# Side-chain changes in a minibinder against Transport and Golgi organization protein 2

Target, Transport and Golgi organization protein 2 from *Marinomonas*: MCSVSWCINDHGYQIYFNRDEQKTRPVALPPKRLNFSGINVLMPIDPVGHGSWISTNDAGLSLCLLNNYQGKVPATPLISRGLLLSRLAKYTCLDEVGQALCNNTLSKFAPFILLAFDLSLCEQQESVRAFHWDGEALCINTMTSPVFSSAVALSQVSQYRYAAYQDLVVDETSQAARLAFHCHHHSAQHDKSVCLHREDAQTVSFTQVTVTQTEQHMSYVAGSPCDHLTPSSLANNRLTLSKQTTMSEAS

Starting minibinder: MKEIGNLIFFPFKDKIIVFDKKSGILYIIIKKGDKFIITSSSKKWTLIGIAESLEAAYRIIERHVEEYG

Folding the sequences together gives this model.
């Protein structure tokens, strides 16, 4: 279960990601710097599936993985979808991700939506490439911000959250407005709010990715955004790739 | 050559070409190993999907027609 929003401008893009999970799931590991054949990657780690749901790399590629609860689960889903994201996180552009998916046996994965971002987005405005695996077919299209996934009442949850997005994100370029959206919680609508609070599940983390031509940042705030997301917590939990890449080349 | 609704199917040895009369969009289905690769003329021959059966390949085209036709 997730709520994802983003903005795209002439300098790059920013991604905002609420991860919702069962209260019984072990806490994720905060983002790490990884190197895959010379490509530096930032991603948090899900200790259960050993993969991730969000990544960014020093080539300017970012990936978001959402469950597609409305798809058909293949008879033998043997591989974590988060491990598929980890395999794809090292590529450098949208077309390479598409080609890599052609080389995978997708029937080994439960249904998903993969959102892919690269620096070519600055030319296209507002929509991003989406790969929809429904258990039988992978469909490739574009999607506009925001995107939601939910196992329960997706249509009603999406209508509520989209209305909140329209009310709060009046200026699509405002970081403050987007943070307010991802912190949004209404006690009367705790099961549909963007910052989710159900008896069995809640929003367990917030991630912001910022990508420009020269910098890639990932900020990871553990816990419910309505309680833990502040400008200070966002700044204090930021990792960057550009400094580490520059130091490596200089040595 | 078969016609189903607005779609015309041109089967060849190694591929199927599908033409949408309403939009003028062409689709190509190519078999590669166990997979079917579907491309569309709508954005200068872009990949629009991957299927593990021919029936799923047709569903990819039908969804694209609904979205872009």
């Amino acid at each position: 279960m997730c709520s994802v929003s983003w903005c795209i401008n002439d300098h790059g893009y920013q991604i905002y990601f609420n991860r919702d999970e069962q209260k019984t799931r072990p806490v994720a590991l905060p983002p790490k710097r990884l190197n895959f054949s010379g490509i530096n990657v930032l991603m948090p780690i899900d200790p259960v599936g050993h993969g991730s749901w969000i990544s960014t790399n020093d080539a300017g590629l970012s990936l978001c993985l959402l469950n597609n609860y409305q798809g058909k689960v293949p008879a033998t889903p043997l591989i974590s979808r988060g491990l598929l994201l980890s395999r794809l996180a090292k590529y450098t552009c949208l077309d390479e991700v598409g080609q890599a998916l052609c080389n995978n046996t997708l029937s080994k994965f439960a249904p998903f939506i993969l959102l892919a971002f690269d620096l070519s987005l600055c030319e296209q405005q507002e929509s991003v490439r989406a790969f929809h695996w429904d258990g039988e077919a992978l469909c490739i299209n574009t999607m506009t911000s925001p995107v939601f996934s939910s196992a329960v009442a997706l249509s009603q949850v999406s209508q509520y959250r989209y209305a909140a997005y329209q009310d709060l994100v009046v200026d699509e370029t405002s970081q403050a407005a987007r943070l307010a959206f991802h912190c949004h919680h209404h006690s009367a609508q705790h099961d549909k709010s963007v910052c989710l609070h159900r008896e069995d599940a809640q929003t367990v983390s917030f991630t912001q990715v910022t990508v420009t031509q020269t910098e890639q940042h990932m900020s990871y705030v553990a816990g419910s955004p309505c309680d833990h997301l502040t400008p200070s917590s966002l700044a204090n939990n930021r990792l960057t790739l550009s400094k580490q890449t520059t130091m490596s080349e200089a040595s | 050559m078969k016609e189903i609704g607005n779609l015309i199917f041109f089967p060849f040895k190694d591929k199927i070409i599908v033409f949408d009369k309403k939009s003028g969009i062409l689709y190509i289905i190519i078999k590669k190993g166990d997979k079917f690769i579907i491309t569309s003329s709508s954005k200068k021959w872009t990949l629009i999907g991957i299927a593990e059966s021919l029936e799923a390949a047709y569903r990819i085209i039908e969804r694209h027609v609904e979205e872009y036709g």

The target site comprised a strand spanning Ala137 to Thr142, an adjacent loop carrying Asp134 and Glu136, and a largely helical stretch from Gly98 to Ser107. The binder paired its sixth strand with the target strand and laid its helix alongside. Residues numbered up to 69 below are the binder's, and higher numbers are the target's.

All structures and binding effects were model predictions, and experiments might show otherwise. Each trial altered the template, meaning the best design so far.

## Ile48 to Glu, Glu67 to Leu and Tyr68 to Leu

Changing Ile48 to Glu, Glu67 to Leu and Tyr68 to Leu gave a far poorer predicted binder. Ile48 had formed a backbone hydrogen bond with target Ile140, Glu67 had hydrogen-bonded to Asn141, and Tyr68 had grazed Asn141 and Thr142. The variant could not be placed reliably, and no single change could be blamed.

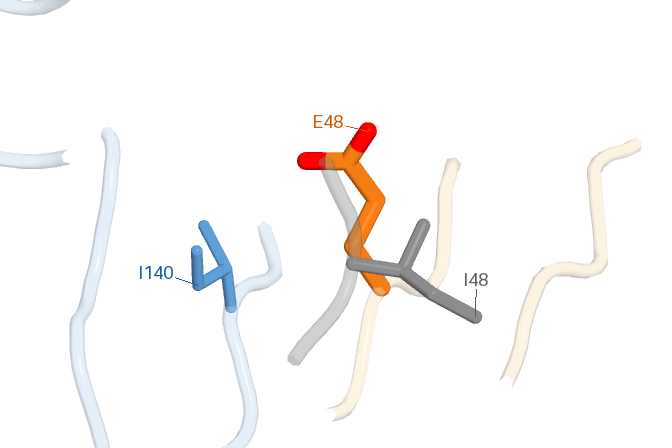
Ile48 to Glu beside Ile140, with the old side chain gray, the new one orange and target residues blue. Here and below, any dashes link polar atoms that lie close in one sampled model; the discussion ignores those that don't recur across predictions.

## Leu47 to Tyr

The predicted effect of Leu47 to Tyr was strongly negative. Leucine had rested against target Gly98 and Ile140, whereas tyrosine left the binding geometry uncertain. Its rigid, hydroxyl-bearing ring was probably too large for that space.

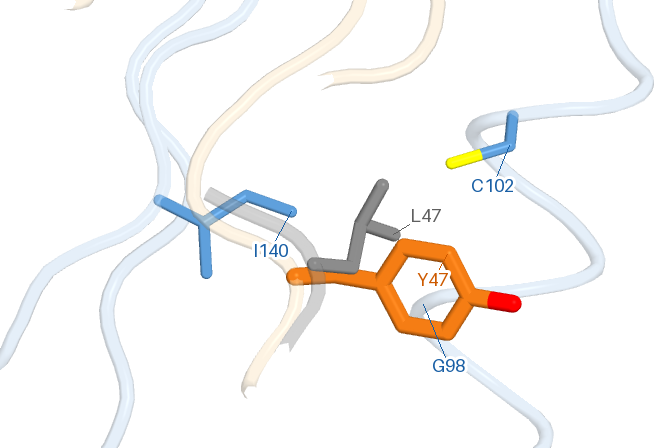
Leu47 to Tyr with target Gly98, Cys102 and Ile140.

## Ile50 to Phe

Ile50 to Phe was predicted to be harmless. The ring kept the packing against target Cys102 and Leu138 and the backbone bond to Leu138. Contact with Leu101 disappeared, as did Glu52's hydrogen bond to the Leu106 backbone, so the extra bulk fitted without evident benefit.

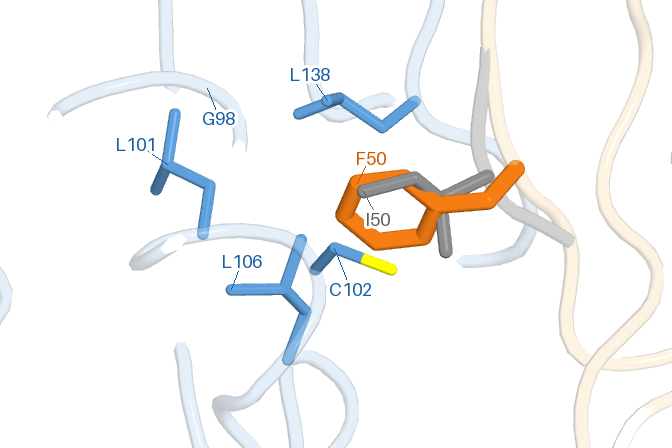
Ile50 to Phe among target Leu101, Cys102, Leu106 and Leu138.

## Glu67 to Arg

With Glu67 changed to Arg, the modelled interaction got stronger. Glutamate had hydrogen-bonded to target Asn141; arginine lay against that residue and bonded to the Thr142 backbone, plausibly because it is longer and can donate hydrogen bonds. Arg67 entered the template.

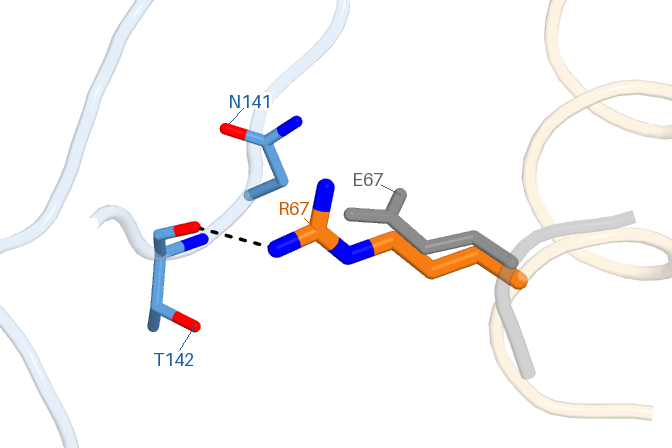
Glu67 to Arg beside target Asn141 and Thr142.

## Lys43 to Phe

Lys43 to Phe left the ranking essentially unchanged. Neither side chain made lasting target contact from this binder loop, and the template kept lysine.

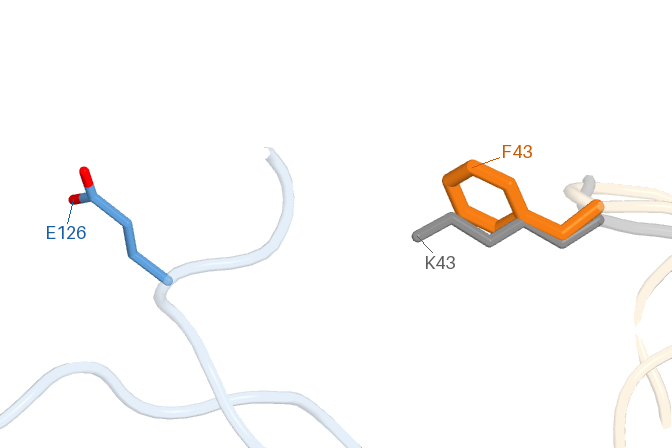
Lys43 to Phe near target Glu126.

## Leu47 to Phe, Ile50 to Ser and Arg67 to Phe

Together, Leu47 to Phe, Ile50 to Ser and Arg67 to Phe ranked far worse. No dependable arrangement replaced the packing of Leu47 and Ile50 around target Cys102, or Arg67's bond to Thr142. A ring at 47 recalled the tyrosine result, and serine removed hydrophobic bulk at 50, but these effects were not separated.

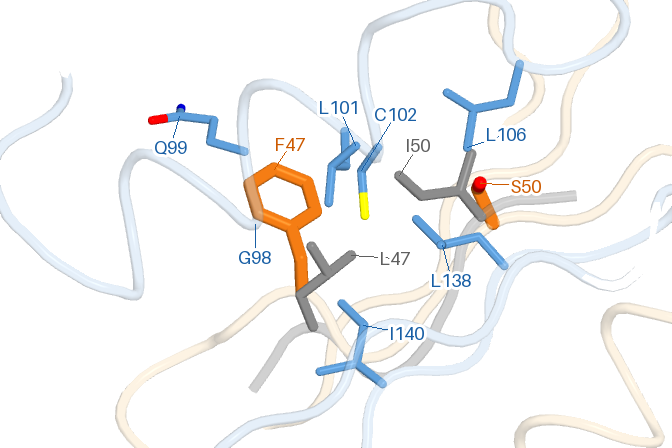
Ile50 to Ser and Leu47 to Phe with target residues including Gly98, Cys102, Leu138 and Ile140.

## Ile48 to Thr

Ile48 to Thr was predicted to be very harmful, leaving the placement of the complex in doubt. Isoleucine had bonded to target Ile140 through backbone atoms, which threonine also has, so the contacts did not explain the loss. A hydrophobic side chain may have been needed to hold the binder strand in position.

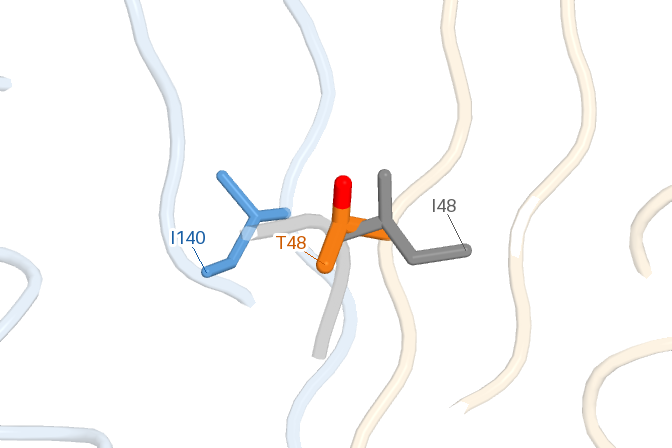
Ile48 to Thr opposite target Ile140.

## Gly49 to Tyr, Arg59 to Tyr and Tyr68 to Val

The modelled interaction got much weaker with Gly49 to Tyr, Arg59 to Tyr and Tyr68 to Val, and no trustworthy complex emerged. Gly49 had skimmed target Leu138 and Ile140, Arg59 had formed a salt bridge with Glu136, and Tyr68 had been marginal. Crowding at the paired strands and loss of the bridge were both possible causes.

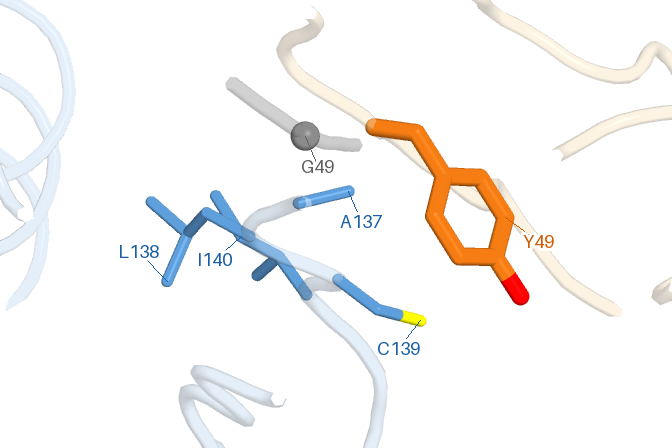
Gly49 to Tyr along target Ala137, Leu138, Cys139 and Ile140.

## Ile60 to Val

Ile60 to Val produced a better predicted binder and was carried forward. The shorter helix residue retained target Cys139 but no longer reached Ala137. Binder Glu52 and Ala56 gained packing against Glu136, while Glu52 lost its hydrogen bond to Ser107. Trimming the side chain may have let this region settle closer to the target loop.

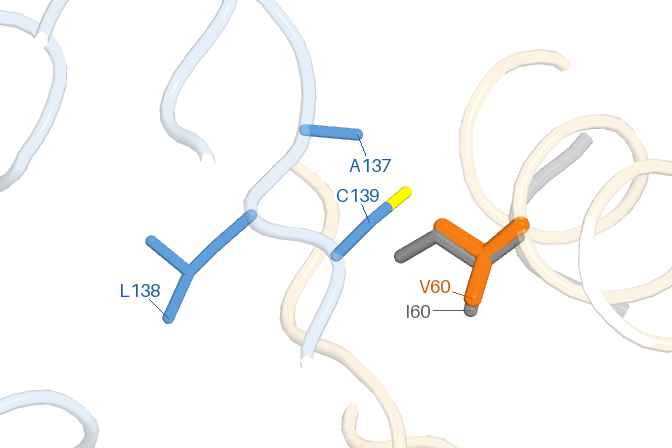
Ile60 to Val over target Ala137, Leu138 and Cys139.

## Lys35 to Ala, Ile50 to Lys and Ala56 to Val

Combining Lys35 to Ala, Ile50 to Lys and Ala56 to Val had a large negative predicted effect. Lys50 took over Lys35's hydrogen bonds to the backbone of target Cys102 and Asn104, but lacked isoleucine's contact with Leu101. Val56 added contact with Ala137, while Glu52 lost Trp133 and Glu136. Charge in a hydrophobic patch or crowding at 56 could have been responsible.

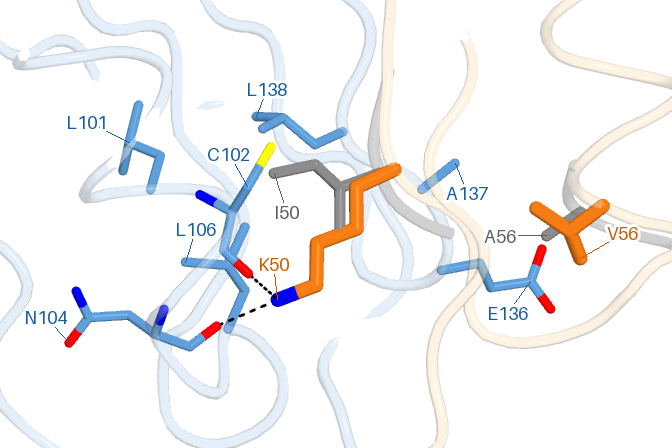
Ile50 to Lys and Ala56 to Val with target residues including Leu101, Cys102, Glu136 and Leu138.

## Phe12 to Leu

Phe12 to Leu ranked worse. Neither residue engaged the target steadily from the binder's second strand, so any explanation was indirect, perhaps looser packing within the binder.

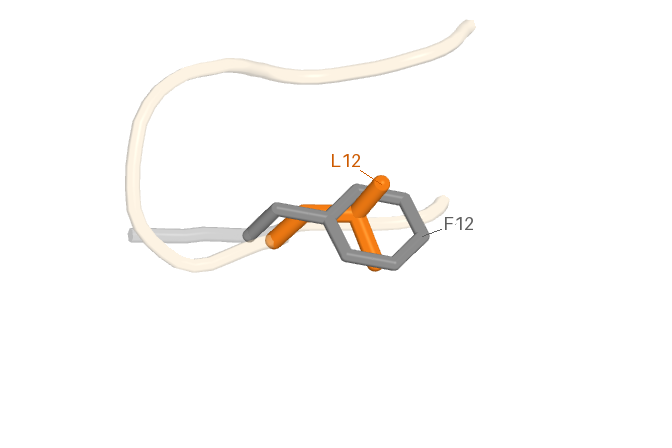
Phe12 to Leu, with no target residue near enough to be drawn.

## Arg63 to Glu

Reversing a charge with Arg63 to Glu made little predicted difference. The salt bridge to target Asp134 vanished and packing against Cys139 dwindled, suggesting that these contacts were dispensable. Arginine stayed.

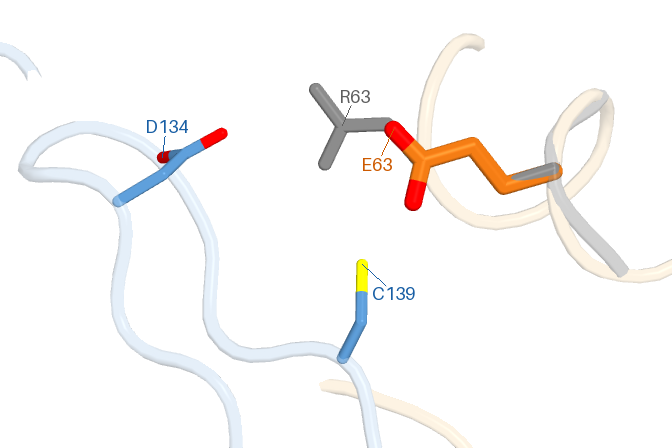
Arg63 to Glu near target Asp134 and Cys139.

## Lys35 to Glu, Ile48 to Met and Arg67 to Ile

A variant with Lys35 to Glu, Ile48 to Met and Arg67 to Ile ranked level with the template and was not adopted. Glu35 lost the bonds to target Cys102 and Asn104, and Ile67 touched Asn141 without bonding to Thr142. Met48 preserved the backbone pairing, consistent with a hydrophobic requirement there. New links from Arg59 to Asp134 and His64 to the Ile140 backbone may have offset the losses.

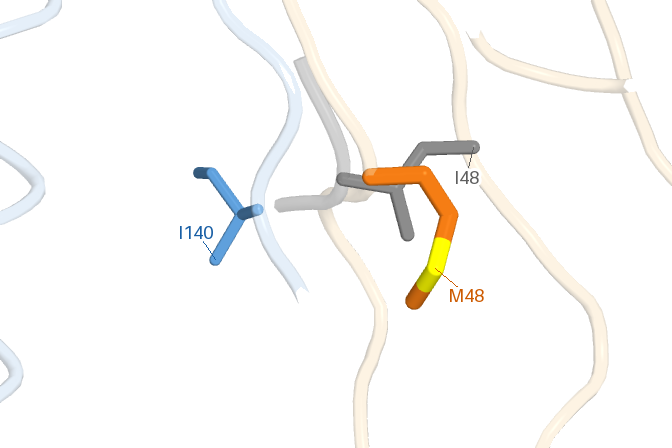
Ile48 to Met opposite target Ile140.

## Glu52 to Leu

Glu52 to Leu was predicted to be helpful and joined the template. This loop residue kept its packing against target Trp133 and Glu136 and its backbone bond to Glu136. It added contact with Ser107, and Ile50 gained Leu106. Better packing or removal of a negative charge beside Glu136 could have accounted for the gain.

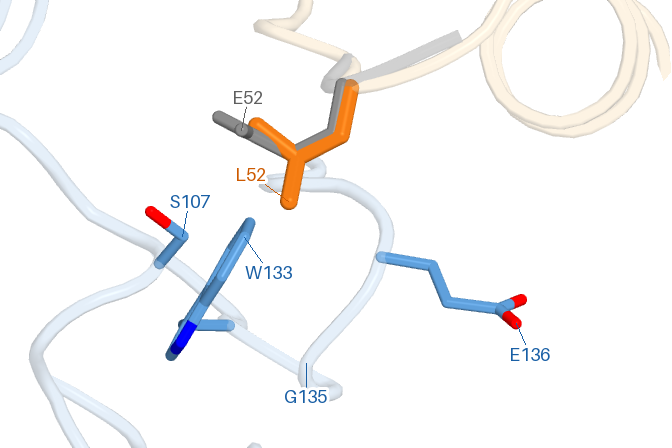
Glu52 to Leu among target Ser107, Trp133, Gly135 and Glu136.

## Lys35 to Asn, Ser42 to Arg and His64 to Phe

Lys35 to Asn, Ser42 to Arg and His64 to Phe jointly ranked better, and all were kept. Asparagine's amide reproduced lysine's hydrogen bonds to the backbone of target Cys102 and Asn104. Positions 42 and 64 made no persistent target contact before or after, leaving the improvement unexplained.

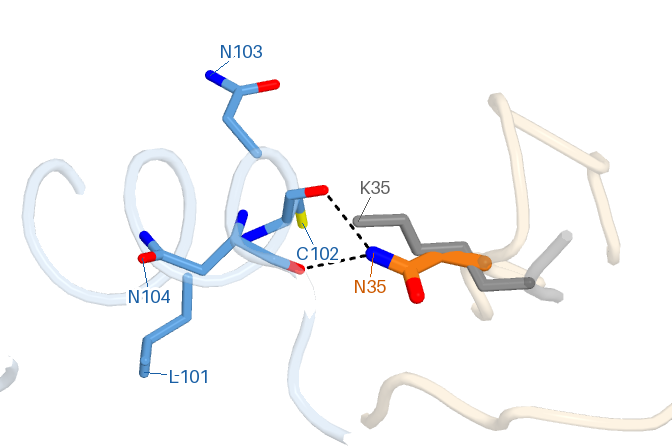
Lys35 to Asn beside target Leu101, Cys102, Asn103 and Asn104.

## Leu52 to Ala

The predicted effect of Leu52 to Ala was neutral, and leucine remained. Alanine gave up target Ser107 and Trp133 but kept its packing and backbone bond with Glu136. Elsewhere, Asp34 gained Thr105 and Lys43 lost a salt bridge to Glu126. The earlier gain at 52 thus probably owed more to removing glutamate than to leucine's bulk.

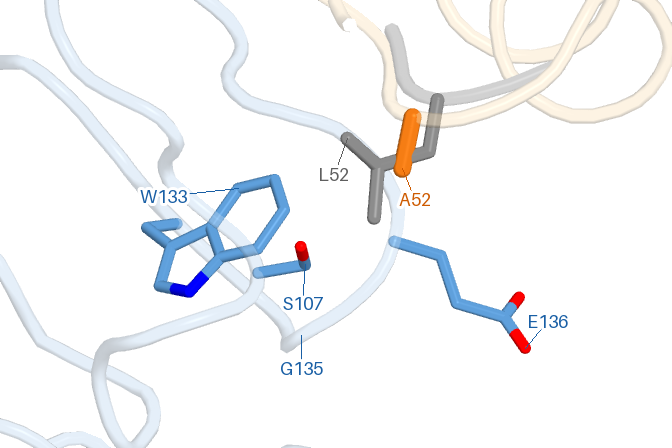
Leu52 to Ala among target Ser107, Trp133, Gly135 and Glu136.

## Ala56 to Gly

Ala56 to Gly ranked about the same, so the template stood. Both this position and Leu52 stopped packing against target Glu136, and glycine only brushed Ala137. Alanine's methyl group apparently contributed little.

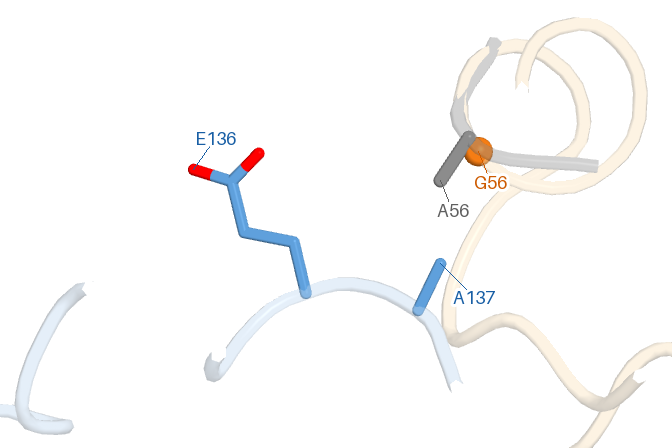
Ala56 to Gly near target Glu136 and Ala137.

## The final design and the target's preferences

The best design carried Asn35, Arg42, Leu52, Val60, Phe64 and Arg67. It ranked far better than the start, with a confidently predicted interface.

Final sequence: MKEIGNLIFFPFKDKIIVFDKKSGILYIIIKKGDNFIITSSRKKWTLIGIALSLEAAYRVIERFVERYG

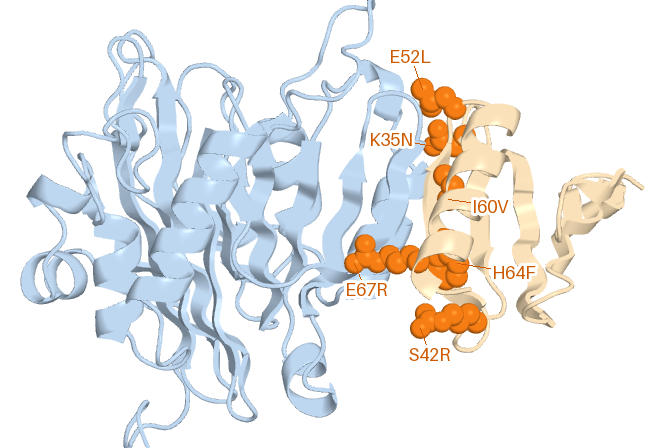
The final complex, with the target pale blue, the binder pale orange and side chains differing from the start as orange spheres.

The predictions favored a binder whose backbone at 48, 50 and 52 paired with target Ile140, Leu138 and Glu136, supported by hydrophobic side chains. These were leucine at 47, isoleucine or possibly methionine at 48, and isoleucine or phenylalanine at 50, with 47 and 50 covering the patch around Cys102. Around this core they favored an uncharged residue at 52, valine at 60 against Cys139, and arginine at 67 reaching Thr142. The salt bridge from 63 and the methyl group at 56 mattered little.

The changes to avoid were tyrosine at 47, threonine at 48 and, away from the interface, leucine in place of Phe12. Polar residues at 50 and bulk at 49 were also suspect, although they were tried only alongside other changes.